# Mutating a minibinder against an Acidilobus DUF2192 protein

The target is a DUF2192 domain-containing protein from Acidilobus.

Target sequence: MDETPDLREFIAKYGERGYYMIKAVLDASLAGGKAKLGDFDIKGVKERLKSMGLDYNPVPLLYALERTYGVIRTTYRSTTQHWWEISDRRKLQEILSEFEGSPETEDYELRLLRLQFYSLDPDRVLAQLRSSRRPRQLVARMAFTTLPLIVEFLKKAKELYPEELAKEIDLAEQILELAERALARGAPNSKAYLIREAEVQDDAFAGGDGEPL

Starting binder: MKRRRRKRERKEAFFKRMFRFLDEFADFSSGGAFFDEEFFERFRKRLLEAFKAFAKDSDDDDGDDDDDAFEELALVFVQYLLEIYKKFRRKRRR

Here is the predicted structure of the unmutated complex.
């Protein structure tokens, strides 16, 4: 039987918004109300997020919880209403309990950052970069996925938890150093001018090497 | 000319992969202040424009090195990421 993706992946992908979305869903499901057509609707979730100081569009994350993670299901839908039921309340409660007692403290944010970082499997990434016979190709494959997330992690970790995440920061910086070494071993990228010409915003006379098409 | 279909398929795959990754990255960072969404969108747009210009060159010439072109563009993006981080690192003591 195929397994649905783990809610730890949902939290790793969506971070604080993902955590509070799950909390809002559970809280909204407990609220009483007239004419409930399911466990919660968009308005109930928005009210709970607002009470938590959050004001963002919940629809994308609710869609992910239903379509990708299978923990909620649409029970009613019209042009003006959308209701869901919780398909797996235990999974939602279990993922929240991993952060119990810490959502408003540094411990919560610290644990969330660690979860997000280790979801990238950084030890494996480092080992691959150290042993790869084609490190430039490997770095290129990580260019639009792993490496941007490592940079984002580094900026946040160094700003908020430089001592608590010192080990993770060191590992992330080693990954970036190896990526940089892979870039330096190759010849200069003769096509880098394509990026510079795109930054000019105009197809004017951007030089012979960047001849417009 | 006999490779026209494969070249088009490679270009479409590159755009689809690039847009998917950029969309996932934007979703991931949309609530944070670390990766400036405006900056990321500007870079994504320019990278797409650079790839379109490169792809037109390949259609006129032999496009046998499309995989190398994609690799080179990805590595330019990595170089850009590293420069962003180095700039951040120099300013973090504020």
């Amino acid at each position: 039987m195929d397994e649905t993706p783990d809610l730890r992946e949902f939290i790793a992908k969506y971070g604080e918004r993902g955590y509070y979305m799950i909390k809002a869903v559970l809280d909204a499901s407990l609220a009483g109300g007239k004419a409930k057509l399911g466990d919660f609707d968009i308005k109930g979730v928005k009210e709970r997020l607002k009470s938590m100081g959050l004001d963002y569009n919940p629809v994308p994350l609710l869609y992910a919880l239903e379509r990708t993670y299978g923990v909620i299901r649409t029970t009613y839908r019209s042009t003006t209403q959308h209701w869901w039921e919780i398909s797996d309340r235990r999974k939602l409660q279990e993922i929240l309990s991993e952060f119990e007692g810490s959502p408003e403290t540094e411990d919560y944010e610290l644990r969330l950052l660690r979860l997000q970082f280790y979801s990238l499997d950084p030890d494996r990434v480092l080992a691959q970069l150290r042993s790869s016979r084609r490190p430039r190709q490997l770095v290129a494959r990580m260019a639009f996925t792993t490496l941007p997330l490592i940079v984002e992690f580094l900026k946040k970790a160094k700003e908020l938890y430089p001592e608590e995440l010192a080990k993770e920061i060191d590992l992330a910086e080693q990954i970036l150093e190896l990526a940089e070494r892979a870039l330096a071993r190759g010849a200069p990228n003769s096509k880098a001018y394509l990026i510079r010409e795109a930054e000019v915003q105009d197809d004017a006379f951007a030089g012979g090497d960047g001849e417009p098409l | 000319m006999k490779r026209r279909r494969r070249k088009r398929e490679r270009k479409e795959a590159f755009f689809k992969r690039m847009f998917r990754f950029l969309d996932e990255f934007a979703d991931f960072s949309s609530g944070g202040a670390f990766f400036d969404e405006e900056f990321f969108e500007r870079f994504r747009k320019r990278l797409l424009e650079a790839f379109k210009a490169f792809a037109k060159d390949s259609d006129d010439d032999d496009g046998d090195d499309d995989d190398d072109a994609f690799e080179e563009l990805a590595l330019v993006f990595v170089q850009y990421l590293l420069e962003i981080y180095k700039k951040f690192r120099r300013k973090r003591r504020r």

All structures and binding outcomes here are computed predictions, not measurements.

## Tyrosine 85 to phenylalanine, phenylalanine 88 to histidine

In the binder's third helix, Tyr85 packs against the target's Leu154 and Leu176 and hydrogen-bonds to Lys158 and Glu173. Binder Phe88 lies against target Lys155 and Lys158.

With both mutations in place, the binder plausibly binds worse, by prediction, than the starting design, which remains the incumbent. Phe85 keeps the packing but lacks the hydrogen-bonding hydroxyl, and His88 reaches only Lys155. Either loss could be responsible.

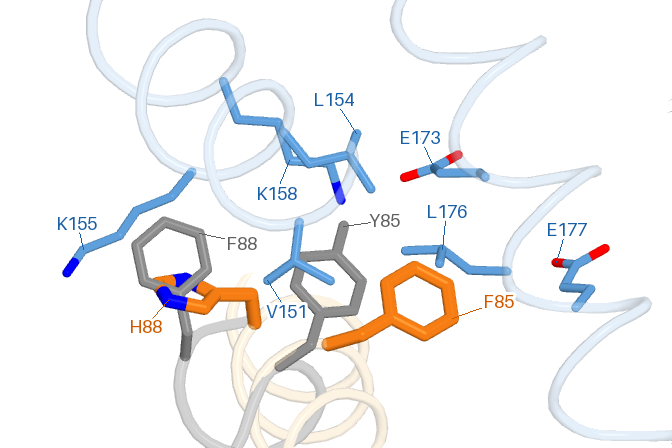
Tyrosine 85 to phenylalanine and phenylalanine 88 to histidine near target Leu154, Lys155, Lys158 and Glu173, with old side chains gray, new ones orange and target residues blue. Here and below, any dashes link polar atoms that lie close in one sampled model; only those that persist from model to model count as bonds in the text.

## Phenylalanine 21 to tryptophan, arginine 46 to leucine, tyrosine 80 to serine

Binder Phe21, in the first helix, rests on target Phe144 and Thr145. Arg46, in the second, hydrogen-bonds to the backbone of target Ala198, while Tyr80 grazes target Glu199.

Engineered into the incumbent, these mutations roughly preserve predicted binding and are not kept. Trp21 packs on Phe144 and Pro148 and hydrogen-bonds to the Phe144 backbone, perhaps offsetting the bond Leu46 cannot make. Ser80 has no stable partner.

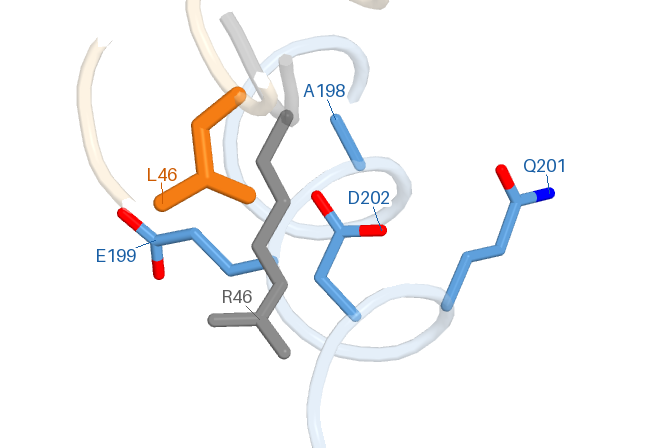
Arginine 46 to leucine beside target Ala198 and Glu199.

## Phenylalanine 54 to aspartate, alanine 69 to tyrosine, arginine 92 to glutamate

Binder Phe54 packs on target Lys191 and Leu194, Ala69 brushes Lys191, and Arg92 sits near the like-charged target Lys158.

The modelled interaction is essentially undisturbed, so the incumbent stays. Asp54 and Glu92 form salt bridges with Lys191 and Lys158 respectively, and Tyr69 packs on Lys191. Better charge pairing may merely compensate for lost nonpolar contact.

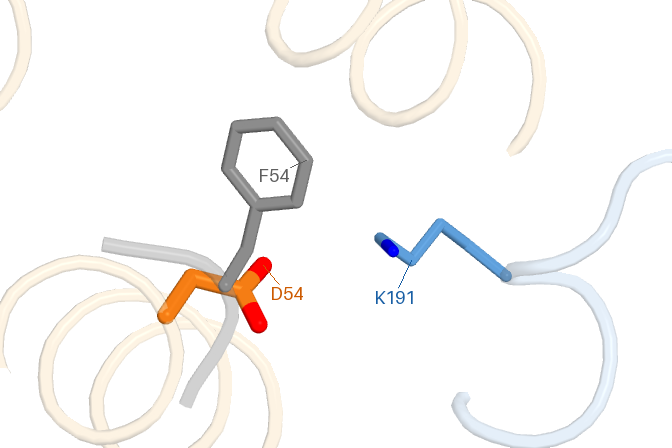
Phenylalanine 54 to aspartate beside target Lys191.

## Phenylalanine 43 to leucine, phenylalanine 54 to tryptophan, tyrosine 85 to glutamate

Binder Phe43 has no stable partner, Phe54 rests on target Lys191 and Leu194, and Tyr85 bonds to target Lys158 and Glu173.

Swap these in and the mutant ends up a weaker predicted binder. Neither Leu43 nor Trp54 holds a contact. Glu85 pairs with Lys158 but also approaches Glu173, where repulsion is likely. A neutral hydroxyl may better suit these oppositely charged neighbours.

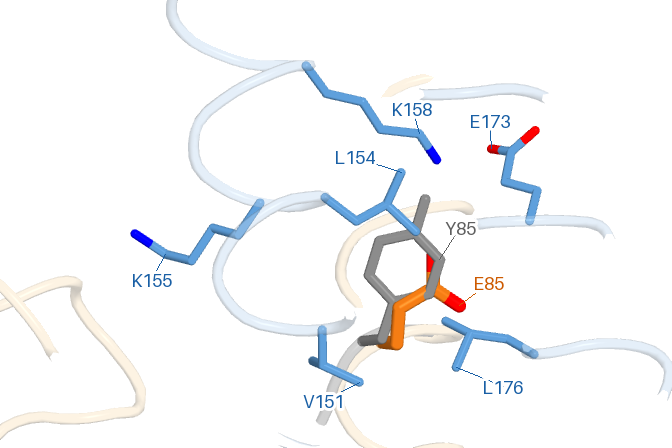
Tyrosine 85 to glutamate among target Leu154, Lys158, Glu173 and Leu176.

## Glutamate 72 to glutamine, leucine 82 to tyrosine, phenylalanine 88 to aspartate

Along the binder's third helix, Glu72 makes a backbone hydrogen bond with target Asn189, Leu82 packs on Leu176 and Glu180, and Phe88 covers Lys155 and Lys158.

This combination seems to hurt predicted binding severely. The mutant cannot be placed reliably, so its contacts are unknown. Crowding at 82 or lost nonpolar surface at 88 are possible causes.

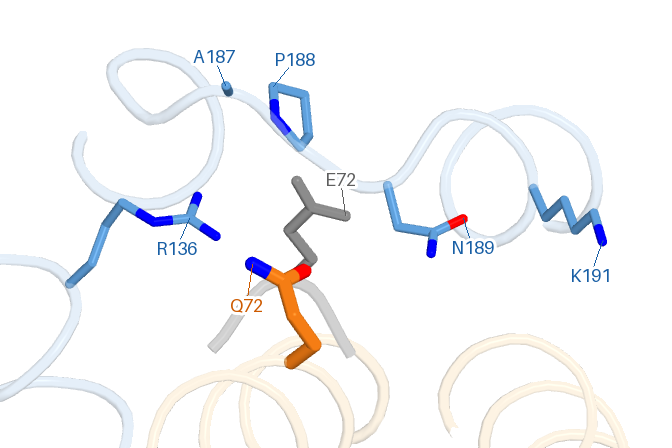
Glutamate 72 to glutamine near target Arg136 and Asn189.

## Methionine 18 to alanine, lysine 86 to arginine, phenylalanine 88 to isoleucine

Binder Met18 has no lasting contact, Lys86 forms a salt bridge with target Glu180, and Phe88 lies on target Lys155 and Lys158.

With these mutations, the model suggests tighter binding, and the mutant becomes the incumbent. It adopts a different pose: Ala18 meets target Phe144, Arg86 retains the salt bridge, and Ile88 adds target Leu154 to the lysine contacts. A small residue at 18 may allow closer approach while isoleucine fits against the leucine and the lysines' hydrocarbon stems, but their contributions cannot be separated.

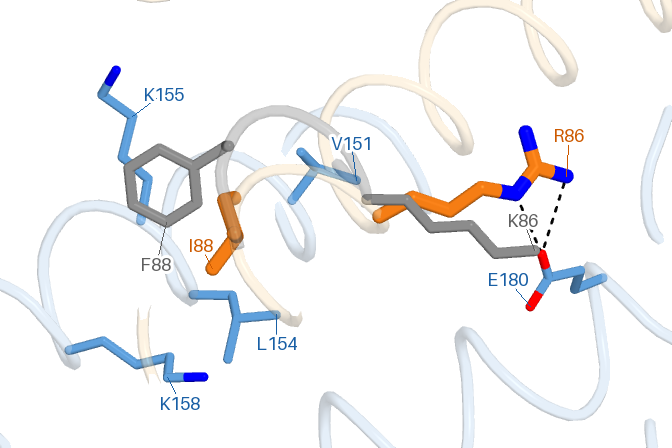
Phenylalanine 88 to isoleucine and lysine 86 to arginine near target Leu154, Lys155, Lys158 and Glu180.

## Phenylalanine 35 to leucine, leucine 81 to phenylalanine

The binder's loop residue Phe35 skims target Pro148, and Leu81 packs on target Leu147 and Pro148.

Engineered into the incumbent, the pair leaves predicted binding about level and is not retained. Leu35 loses contact, while Phe81 trades Leu147 for target Val151. This nonpolar patch apparently accepts either side chain at 81.

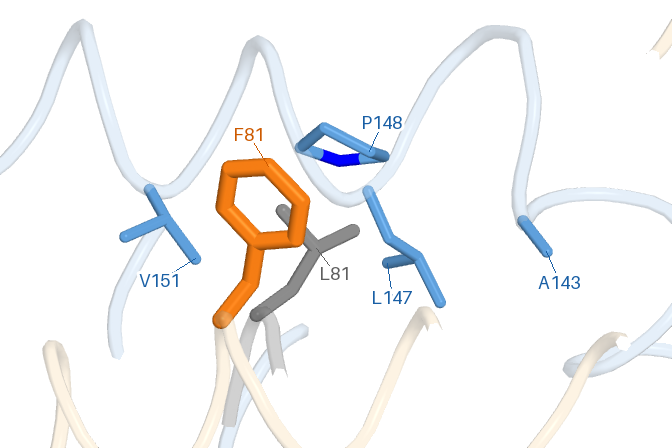
Leucine 81 to phenylalanine near target Leu147, Pro148 and Val151.

## Lysine 52 to tyrosine, arginine 92 to lysine

Neither binder Lys52 nor Arg92 touches the target consistently in the incumbent's pose.

With these changes, the computed interaction is undermined. The new residues also lack partners, so local contacts do not explain it. The pose shifts, however, and binder Glu24 loses its hold on target Lys13 and Tyr14.

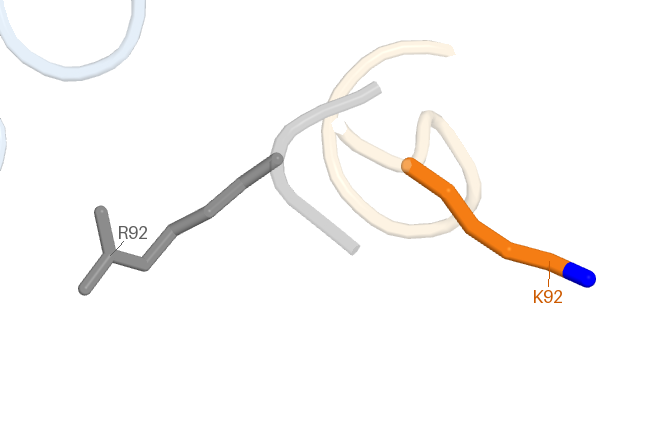
Arginine 92 to lysine, with no target residue close enough to draw.

## Alanine 18 to methionine, glutamate 24 to methionine, aspartate 27 to glutamate

Binder Ala18 packs on target Phe144. Glu24 forms a salt bridge with target Lys13 and a hydrogen bond with Tyr14, and Asp27 lightly touches target Arg17, Tyr56 and Asn57.

Swap in all three and the binder is predicted to be weaker. None of the new residues keeps a stable contact. Methionine cannot reproduce the polar bonds of Glu24, and its length may be unwelcome at 18.

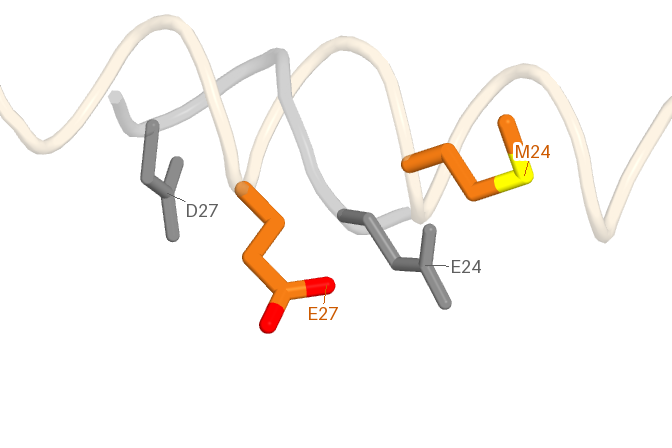
Glutamate 24 to methionine and aspartate 27 to glutamate, with no target residue close enough to draw.

## Phenylalanine 14 to asparagine, arginine 17 to glutamine

In the binder's first helix, Phe14 packs on target Phe144 and Arg17 on target Thr145.

These mutations seem to help predicted binding, and both pass into a new incumbent. Gln17 keeps the Thr145 contact, Asn14 makes none, and binder Phe70 now reaches Phe144. Removing one ring may make room for another, though neither mutation is tested alone.

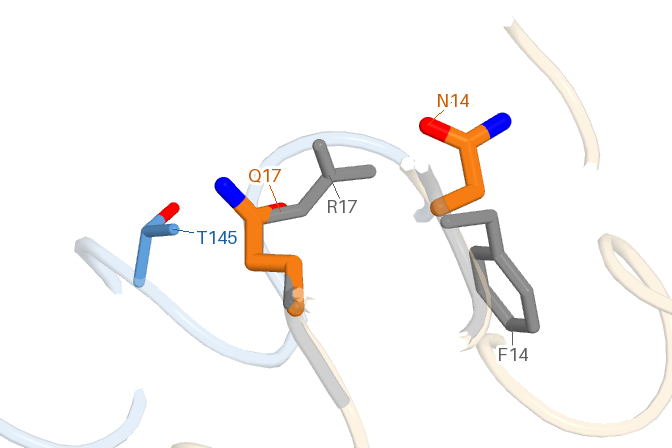
Arginine 17 to glutamine and phenylalanine 14 to asparagine near target Thr145.

## Alanine 18 to leucine, aspartate 27 to tryptophan

Binder Ala18 sits against target Phe144, and Asp27, in the loop, now forms a salt bridge with target Arg17.

With this pair in place, the binder is expected to bind far worse. Leu18 still touches Phe144, but Trp27 gives up the salt bridge and packs on target Asn57. Binder Gln17, Glu24 and Phe25 also lose contacts, suggesting that added bulk displaces the first helix.

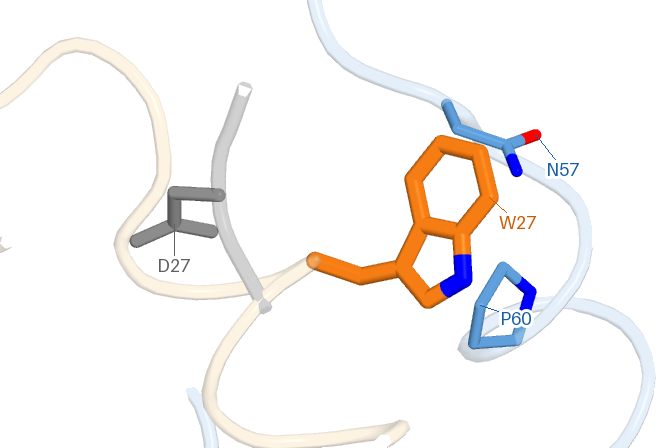
Aspartate 27 to tryptophan near target Asn57 and Pro60.

## Phenylalanine 25 to tyrosine, alanine 74 to leucine

Binder Phe25 packs among target Tyr14, Arg17 and Leu149, while Ala74 faces target Ala140.

Engineered into the incumbent, these mutations loosen predicted binding. Leu74 adds target Ala143 and Phe144, but Tyr25 only grazes Glu152, and binder Glu24 loses Tyr14. The hydroxyl may fit poorly, or the leucine may wedge the surfaces apart.

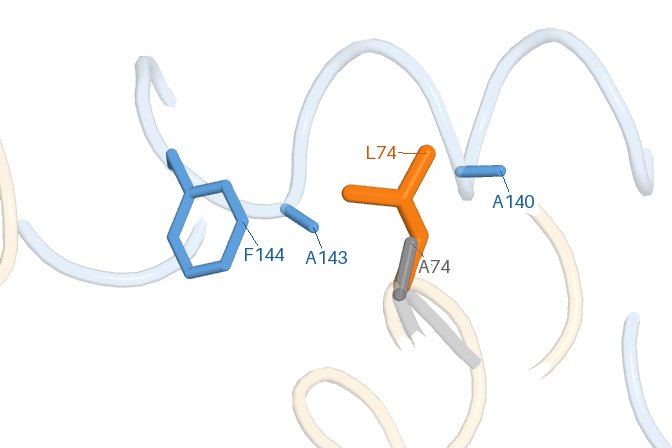
Alanine 74 to leucine near target Ala140, Ala143 and Phe144.

## Alanine 18 to serine, phenylalanine 21 to leucine, valine 78 to isoleucine

Binder Ala18 and Phe21 both touch target Phe144, with Phe21 also on Pro148. Val78 nestles among target Val139, Ala143, Leu147 and Leu183.

The predicted interaction is badly undermined, and no trustworthy pose emerges. Polarity at 18, a missing ring at 21 or crowding at 78 could each disturb this nonpolar core.

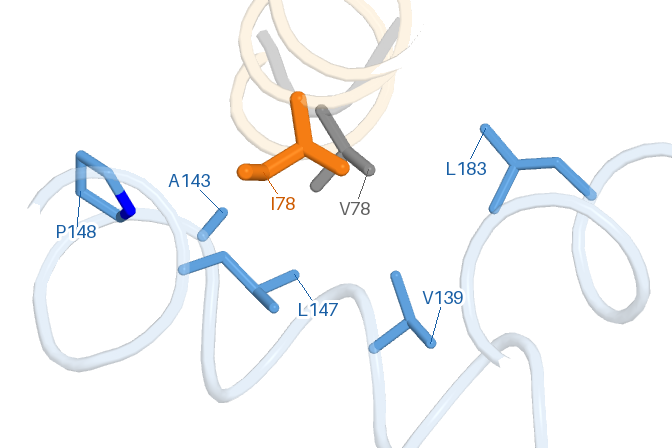
Valine 78 to isoleucine, laid onto the incumbent's pose among target Val139, Ala143, Leu147 and Leu183.

## Phenylalanine 28 to isoleucine, glutamate 71 to arginine, alanine 74 to valine

Binder Phe28 packs on target Tyr56, Glu71 brushes target Gln137 and Ala140, and Ala74 rests on Ala140.

Swap these in and the result is a weaker binder in the model. Arg71 hydrogen-bonds to the backbone of target Ile195 and Val74 keeps Ala140, but Ile28 leaves Tyr56 and binder Asp27 loses its salt bridge. A loosened loop may outweigh the new bond, and extra bulk at 74 is again a suspect.

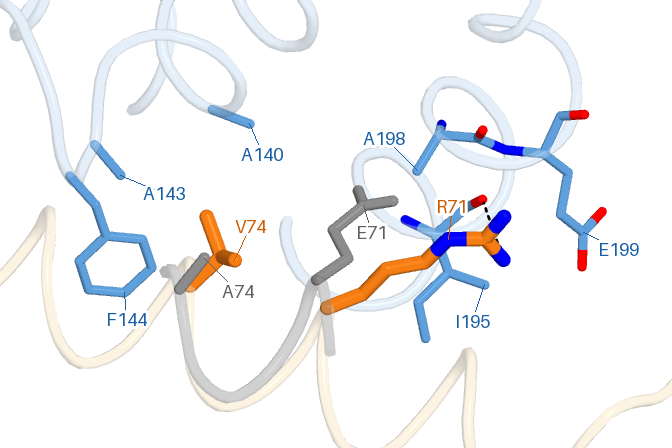
Glutamate 71 to arginine and alanine 74 to valine near target Ala140, Ile195 and Ala198.

## Leucine 75 to glutamine, leucine 82 to asparagine, arginine 92 to tyrosine

Binder Leu75 packs on target Ala140, Leu82 on target Glu180, and Arg92 just reaches target Lys158.

This set seems to hurt computed binding. Gln75 moves to target Leu183, Asn82 stays on Glu180, and Tyr92 packs on Lys158 and Glu159. Replacing leucines with amides probably sacrifices hydrophobic burial, and binder Glu24 and Phe25 also lose contacts.

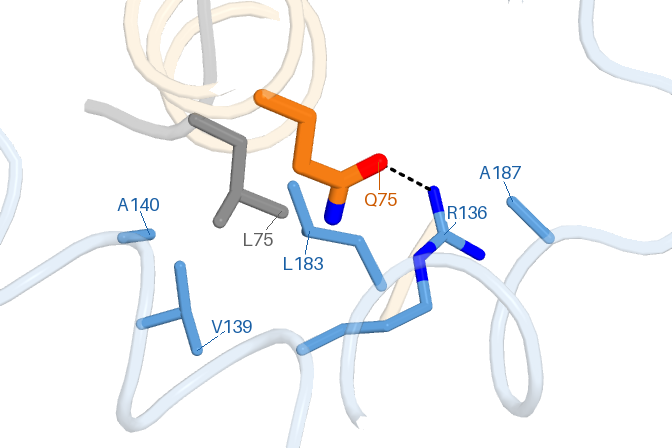
Leucine 75 to glutamine near target Ala140 and Leu183.

## Aspartate 23 to leucine, leucine 82 to lysine

Binder Asp23 lies against target Pro60, and Leu82 against target Glu180.

With both replaced, predicted binding is far worse, and the pose is too uncertain to read. Lysine might seem a natural partner for Glu180, but nearby target Leu176 and Leu183 may make this site too nonpolar. The mutation at 23 could also be responsible.

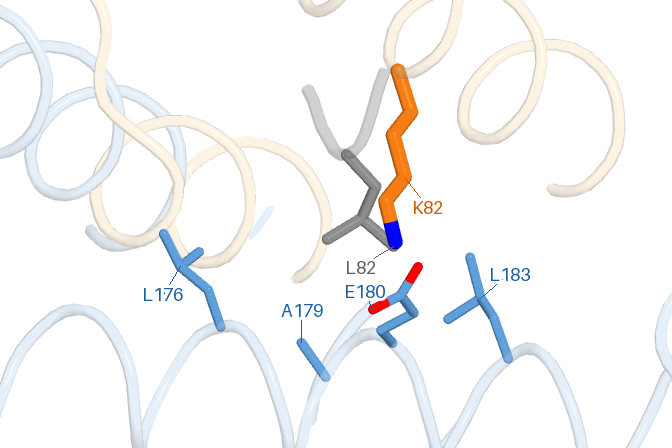
Leucine 82 to lysine, laid onto the incumbent's pose near target Leu176, Glu180 and Leu183.

## The final design

The best design carries phenylalanine 14 to asparagine, arginine 17 to glutamine, methionine 18 to alanine, lysine 86 to arginine and phenylalanine 88 to isoleucine. It is predicted to bind far better than the start, with a confidently modelled interface.

Final binder: MKRRRRKRERKEANFKQAFRFLDEFADFSSGGAFFDEEFFERFRKRLLEAFKAFAKDSDDDDGDDDDDAFEELALVFVQYLLEIYRKIRRKRRR

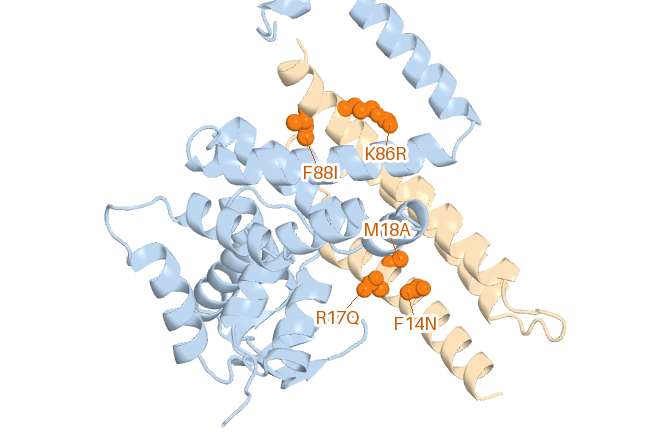
The final complex, with the target pale blue, the binder pale orange and side chains that differ from the start as orange spheres.

## What this target wants

The predictions favor a closely fitted nonpolar core. Binder Ala18, Phe21, Phe43, Phe70 and Phe77 gather around target Phe144, while Ala74, Leu75, Val78 and Leu81 cover the patch formed by target Ala140, Ala143, Leu147 and Pro148. Alanine is favored at 18 and 74, an aromatic ring at 21, leucine at 82 and isoleucine at 88. Position 81 tolerates phenylalanine.

Around this core, they favor matched polar partners: binder Glu24 with target Tyr14, Asp27 with Arg17, Tyr85 with Glu177, and Arg86 and Arg89 with the acidic Glu177 and Glu180 patch. Binder Phe25 and Phe28 add packing on target Tyr14 and Tyr56.

Since every mutant combines mutations, these preferences are inferences. The predictions argue against enlarging 18 or 74, placing polar residues at 82 or 88, replacing Tyr85, and giving up the contacts of binder residues 24 to 28 for new ones elsewhere.